# Side-chain replacements in a nanobody against ribonuclease VapC

This mostly helical site on ribonuclease VapC, from a Chloroflexia bacterium, mixes leucines and a phenylalanine with many arginines and a few acids. A binder must cover the oily side chains without stranding the neighboring charges away from water. All structures and binding effects here are computed, not measured.

Target: MIFLDANVFLRALTRSSDPNTERMRRIADNLFRRVGRGDIDVTTSDAVIAEVAFILTAKSHYHLAVDDAAERLAALLRLQGVRLRPKHVILRALDLWAERPKLEFVDALTASYAQQAGIELATFDTDFDELPGITRWQPEEGDPNGRRF

Starting nanobody: QVQLVESGGGVVQTGDSLMLSCTVSGHIYDDAGYGWFRQTPRKQREFVAAIKSALGITIYGNSVKGRFTVSRDNAKNMVYLRMNSLKPEDTAVYFCAVQEMLLGSLRRAEEYDYWGQGTQVTVSS

Co-folded model of the target and the binder:
Amino acid sequence: MIFLDANVFLRALTRSSDPNTERMRRIADNLFRRVGRGDIDVTTSDAVIAEVAFILTAKSHYHLAVDDAAERLAALLRLQGVRLRPKHVILRALDLWAERPKLEFVDALTASYAQQAGIELATFDTDFDELPGITRWQPEEGDPNGRRF
Amino acid sequence: QVQLVESGGGVVQTGDSLMLSCTVSGHIYDDAGYGWFRQTPRKQREFVAAIKSALGITIYGNSVKGRFTVSRDNAKNMVYLRMNSLKPEDTAVYFCAVQEMLLGSLRRAEEYDYWGQGTQVTVSS
């Protein structure tokens, strides 16, 4: 079981002209193909889904129409291996955020979910590398030479 | 290299039916999406229909819903667009396209990776 952060969703749901961002999109695509086949189970929080929905539709970001954003999110959430989890994790996230105020609240919530469940975190964000009790998921096929992405 | 070749276009009369075919060659993900788009000289490219069989998705543009059917023959690497009850407003160049992105919008032309050269459909009044 892997907890998905907002940027993994955003890479899977959008295109970019930046080559590094497109490399991350291909890694995210491969992950969600495995999720759809039932080979990997993933989870996330309603806060991450809400952040993704906001970023997809915000004028300053992707500016997608709401029906377009909703259609993409619905297709993702219907994948066989997508699972969701409940609330006392939010209270722990508030404590973590207060201790590390440089984190965004959603990053603190993401960390709290992963810590609570004892599962690996798939993220392109290196801010999580300093957090105790977080293990980064390592995609083998994203780097044929065995290097971390 | 992925190549797409449309065929089956022509001149028909209002109320006629026509079937377009798209031959797809090259290496493509089994879960790819296939779309049909159309363009007239005065308008932006319009979404017509798309299919992504791996996710059980078929979708249609509002102007063709109920009249057009998209389908795929996996064994032949063919994509079809059956067009019934044709109208003069359906006159356009029709393009077939492939989207390799798993979770992109099938309605957005800019998210398709490979395009055919198009086939002309002309509907006389």

Numbering is sequential along each chain, with no antibody scheme. Residues belong to the binder unless identified as the target's. Each mutant is compared with the parent, the best design so far.

## D31Y + M101Y + L102S

D31 forms a salt bridge with target R33, M101 lies against target L13, T14, R15 and R25, and L102 covers target F32 and R33. The mutant is far inferior by the score and has no reliable placement. Losing both a charge pair and nonpolar cover may be responsible.

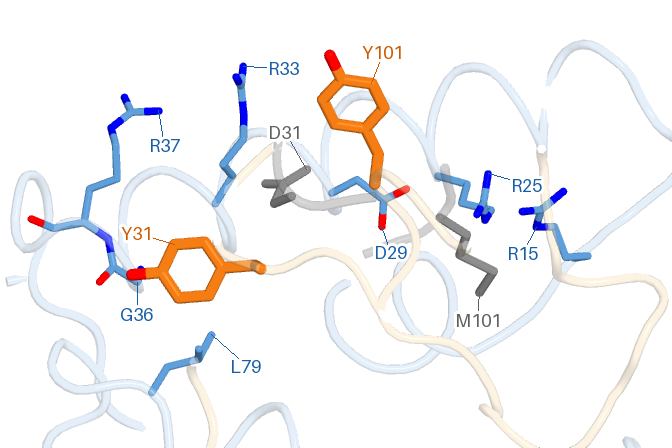
M101Y and D31Y near target R15, R25 and R33, with old side chains gray, new ones orange and target residues blue. Throughout, dashed lines are the polar contacts of just the one model drawn; only those that persist from model to model count as bonds in the text.

## L102G + G104P + R108F

L102 covers target F32 and R33, G104 grazes target R72, and R108 pairs with target D68 while sitting near the like-charged R72. By the score, this is far inferior, and no dependable pose emerges. Glycine removes the leucine's contact surface, while proline may distort the CDR3 loop.

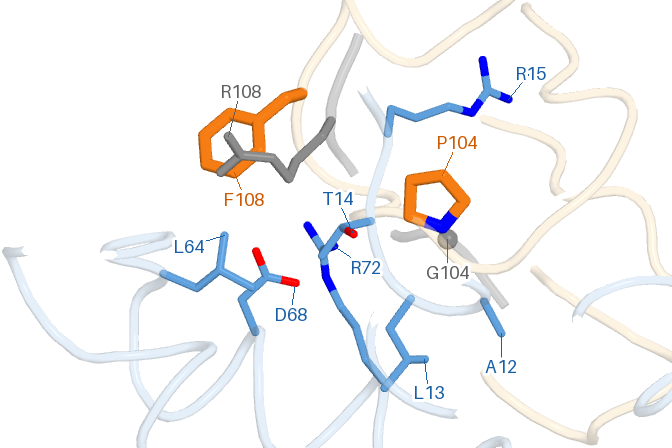
R108F and G104P with target R15, D68 and R72.

## I28T + L102F + E110D

L102 rests against target F32 and R33; I28 and E110 have no steady partners. The mutant is superior by the score and becomes the parent. F102 keeps the leucine's contacts, reaches target L79 and makes a backbone hydrogen bond to target D29, although E111 loses its backbone bond to target R15. The larger ring plausibly fills this nonpolar patch better, but its contribution is not isolated.

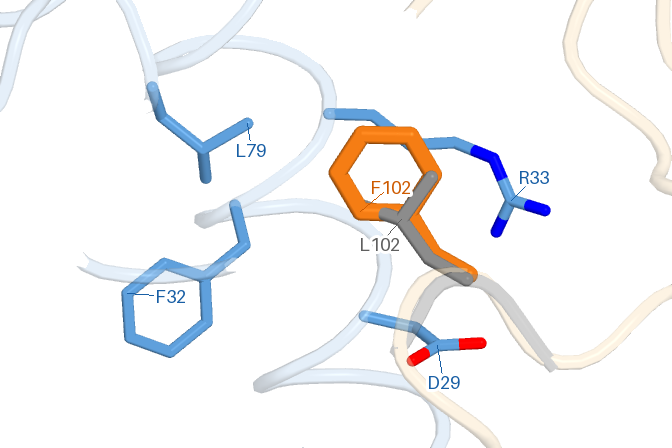
L102F among target D29, F32, R33 and L79.

## E100L + G104N + S105T + R107F

The E100 backbone hydrogen-bonds to target R33, and R107 pairs with target E71. G104 brushes target R72, and S105 brushes target D68 and R72. The result is far inferior by the score, with no trustworthy pose. Phenylalanine cannot replace the arginine's salt bridge, which is one possible cause.

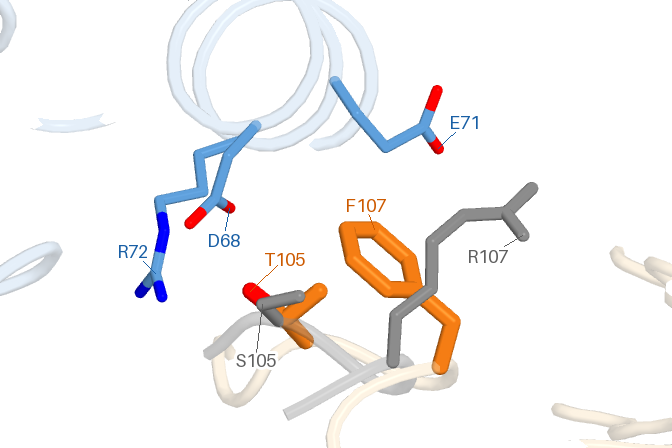
R107F and S105T beside target D68, E71 and R72.

## Y29D + M101Y + G104D

Y29 leans on target R33, M101 spans target L13, T14, R15 and R25, and G104 skims target R72. This mutant proves far inferior by the score. Yet the binder's new D29 pairs with target R33, D104 pairs with target R15 and R25, and Y101 shifts to target R25, R26 and D29. The contacts do not explain the decline, though exposed salt bridges often repay little of the cost of shedding water.

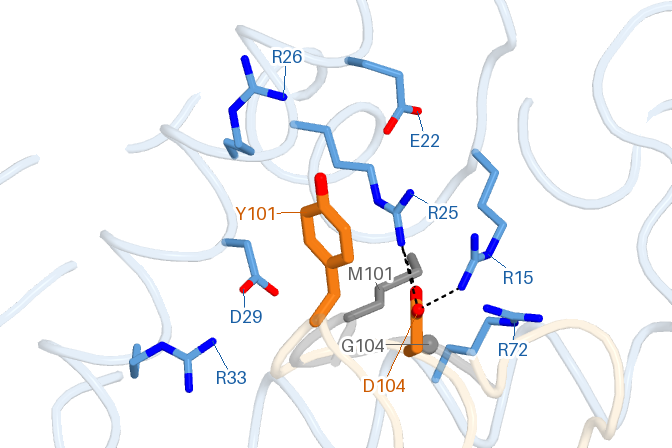
M101Y and G104D with target R15, R25, R26 and D29.

## D31Y + F102E

D31 pairs with target R33, while F102 contacts target F32, R33 and L79 and bonds through its backbone to target D29. The mutant is far inferior by the score and cannot be placed reliably. Glutamate probably suits the nonpolar patch poorly, and tyrosine gives up the charge pair.

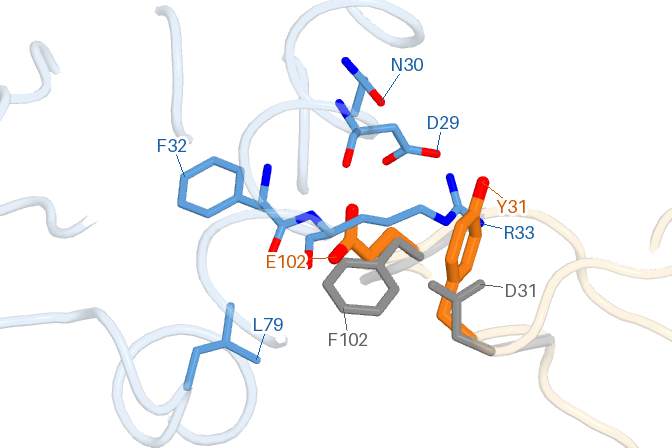
F102E and D31Y, laid onto the parent's pose, near target D29, F32, R33 and L79.

## G104D + S105E

G104 only skims target R72, as S105 does target D68 and R72. By the score the mutant is far inferior, and its pose is uncertain. The added acids may be repelled by target D68 and E71, or the loop may need glycine's flexibility.

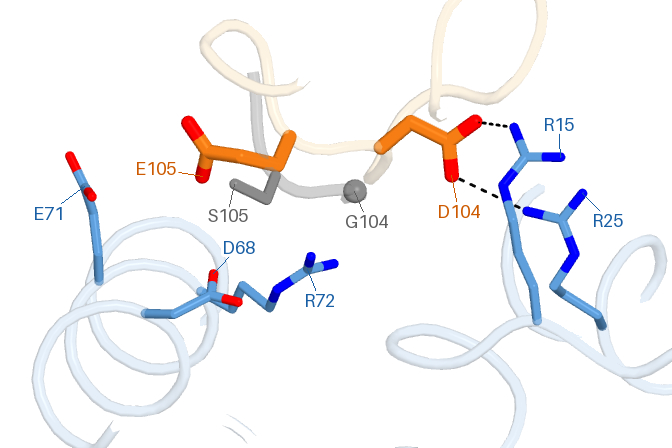
S105E and G104D with target R15, D68, E71 and R72.

## L55A + L103D + R108E

L55 in CDR2 touches target L79, L103 nestles among target L13, F32, A75 and L76, and R108 pairs with target D68. The combination is far inferior by the score, without a credible pose. Burying aspartate among nonpolar residues is likely costly, as is turning an acid's partner into another acid.

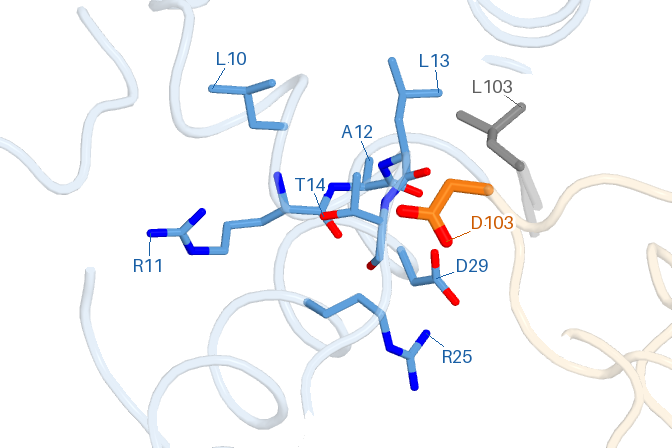
L103D, laid onto the parent's pose, near target A12, L13, R25 and D29.

## G104D + R108Y

G104 lightly touches target R72, and R108 forms its salt bridge with target D68. This mutant is inferior by the score. D104 pairs with target R15 and R25, Y108 rests against target D68, and M101 moves from target L13, T14 and R15 toward R26 and D29. The new charge pairs may not offset losing both the old one and the flexible glycine.

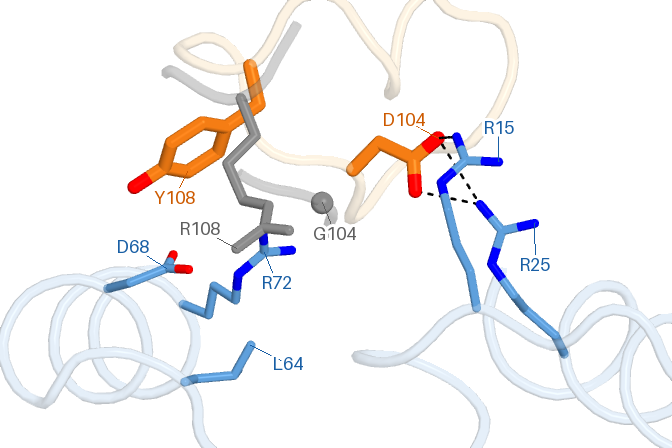
R108Y and G104D with target R15, R25, D68 and R72.

## I57L + E100D + E111G

I57 grazes target A75, the E100 backbone bonds to target R33, and E111 lies along target R15 while pairing with target R72. The outcome is far inferior by the score. L57 and D100 preserve the old contacts, but G111 loses the salt bridge and scarcely reaches target R15. That makes the missing glutamate the likeliest cause.

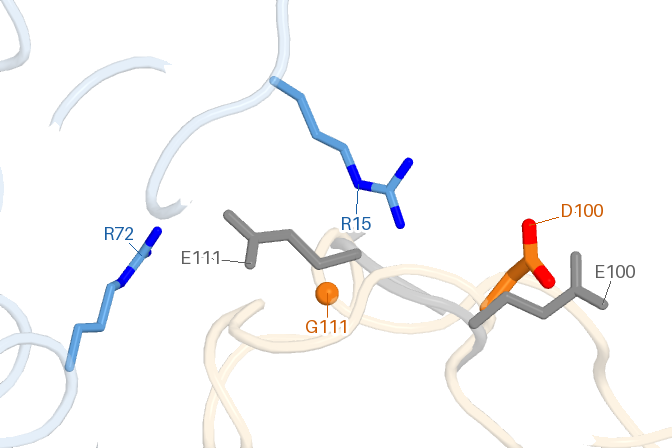
E100D and E111G with target R15 and R72.

## D31E + R108W + E111W

D31, R108 and E111 pair with target R33, D68 and R72, respectively, and E111 also touches target R15. By the score, the mutant is far inferior. E31 pairs with target R33 and R37, W111 lies against target T14 and R15, and W108 finds no steady partner. Aromatic bulk seems a poor substitute for charge on this flank.

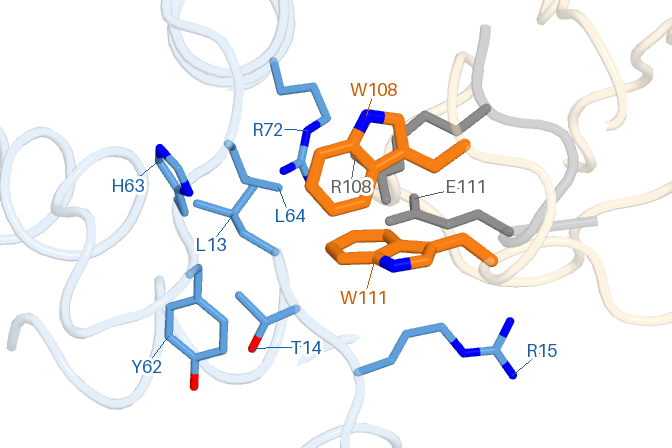
E111W and R108W near target T14, R15 and R72.

## M101H + F102Y + S105W + R108K

M101 contacts target L13, T14, R15 and R25, and F102 contacts target D29, F32, R33 and L79. S105 brushes target D68 and R72, while R108 pairs with that D68. The mutant comes out far inferior by the score. H101 hydrogen-bonds to the target A12 backbone, Y102 keeps the ring's contacts, and W105 meets target T14, L64 and R72. However, K108 has no steady partner and E111 loses target R72, so the tryptophan may be crowding out charge pairs.

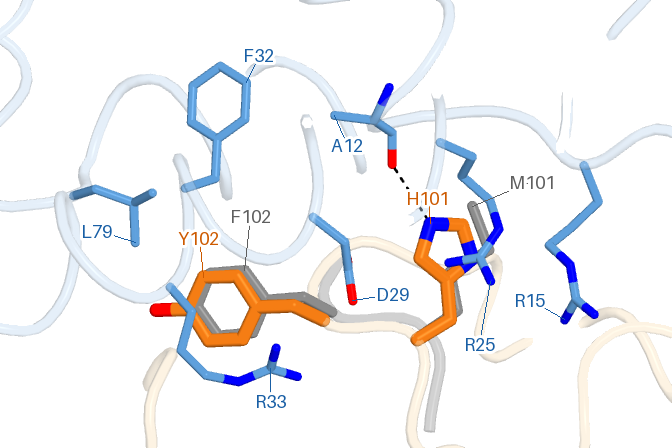
M101H and F102Y with target A12, R15, F32 and R33.

## F102K + R107H + E111D

F102 covers target F32, R33 and L79, while R107 and E111 pair with target E71 and R72, respectively. Far inferior by the score, this mutant has no convincing pose. Lysine would bring positive charge beside target R33, and the shorter histidine and aspartate may not reach their partners.

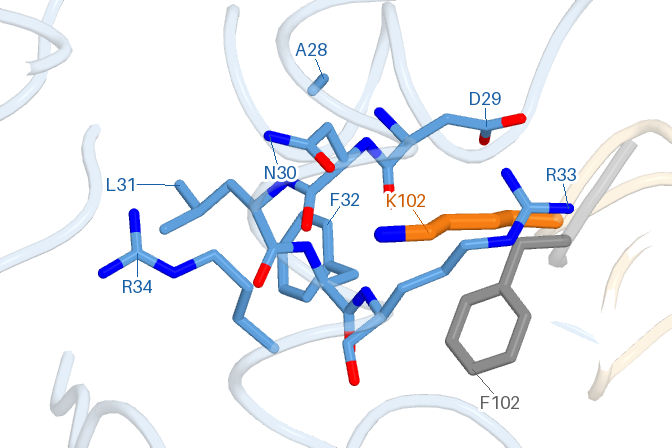
F102K, laid onto the parent's pose, near target D29, F32 and R33.

## K52N + Q99K

Neither K52 in CDR2 nor Q99 in CDR3 steadily touches the target. The mutant is superior by the score and becomes the parent. The new side chains make no steady contact either, but L103 gains target A12 and E111 recovers its backbone bond to target R15. An indirect effect on loop shape is possible.

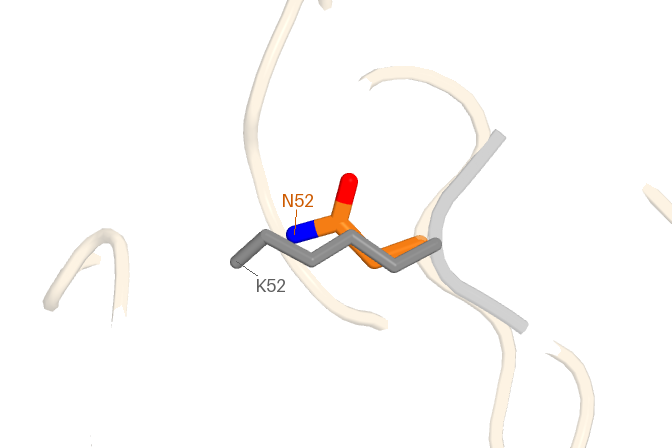
K52N, with no target residue close enough to draw.

## Y29F + S53E + I57L + L106F

In this parent, Y29, S53 and L106 lack steady contacts, and I57 just reaches target A75. By the score the mutant is superior, and its replacements are kept. F29 settles against target R33, while the other new residues add no contacts. D31 gains a salt bridge with target R37 and I59 meets target E71, though M101 leaves target L13, T14 and R15, and K99 approaches the like-charged target R25. Better cover of target R33 may help, but no replacement can be credited alone.

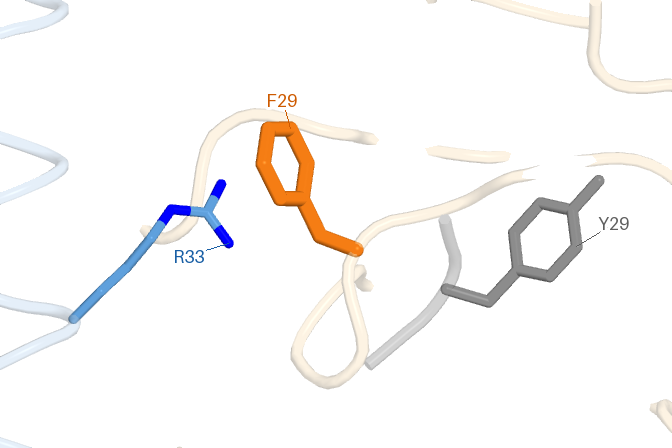
Y29F beside target R33.

## What the target wants from a binder

The best design carries I28T + Y29F + K52N + S53E + I57L + Q99K + L102F + L106F + E110D. It is far superior to the start by the score, and its interface is predicted with confidence.

Final nanobody: QVQLVESGGGVVQTGDSLMLSCTVSGHTFDDAGYGWFRQTPRKQREFVAAINEALGLTIYGNSVKGRFTVSRDNAKNMVYLRMNSLKPEDTAVYFCAVKEMFLGSFRRADEYDYWGQGTQVTVSS

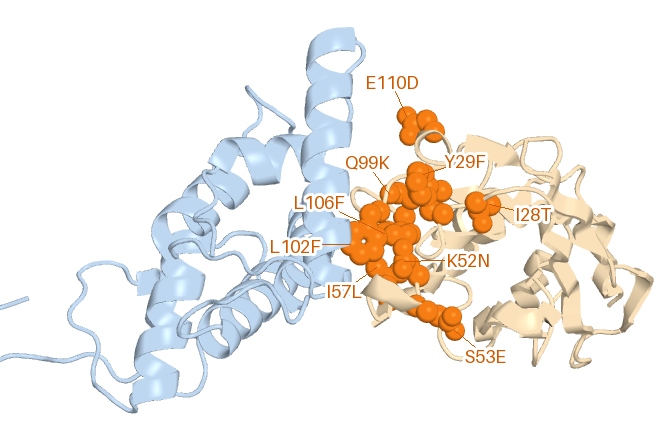
The final complex, with the target pale blue, the binder pale orange and side chains that differ from the start as orange spheres.

The predictions favor a nonpolar center in CDR3. F102 covers target F32, R33 and L79, and L103 fits against target A12, F32 and L76; both make backbone hydrogen bonds to target D29. Alongside, flexible M101 lies against target R25, R26 and D29, and L55 adds cover on target L79.

At the rim, they favor complementary charges. Target R33 is held by the ring of F29, the backbone of E100 and the acid of D31, which also pairs with target R37. In the final model, D110 pairs with target R15, E111 with target R25, and R107 with target E71.

The predictions disfavor small or charged residues at 102, an acid at 103, and giving up G104 or E111. Every mutant replacing R108 is also inferior, although its salt bridge is absent from the final model. These lessons are inferences from combined replacements, but they suggest that extra salt bridges alone do not improve predicted binding.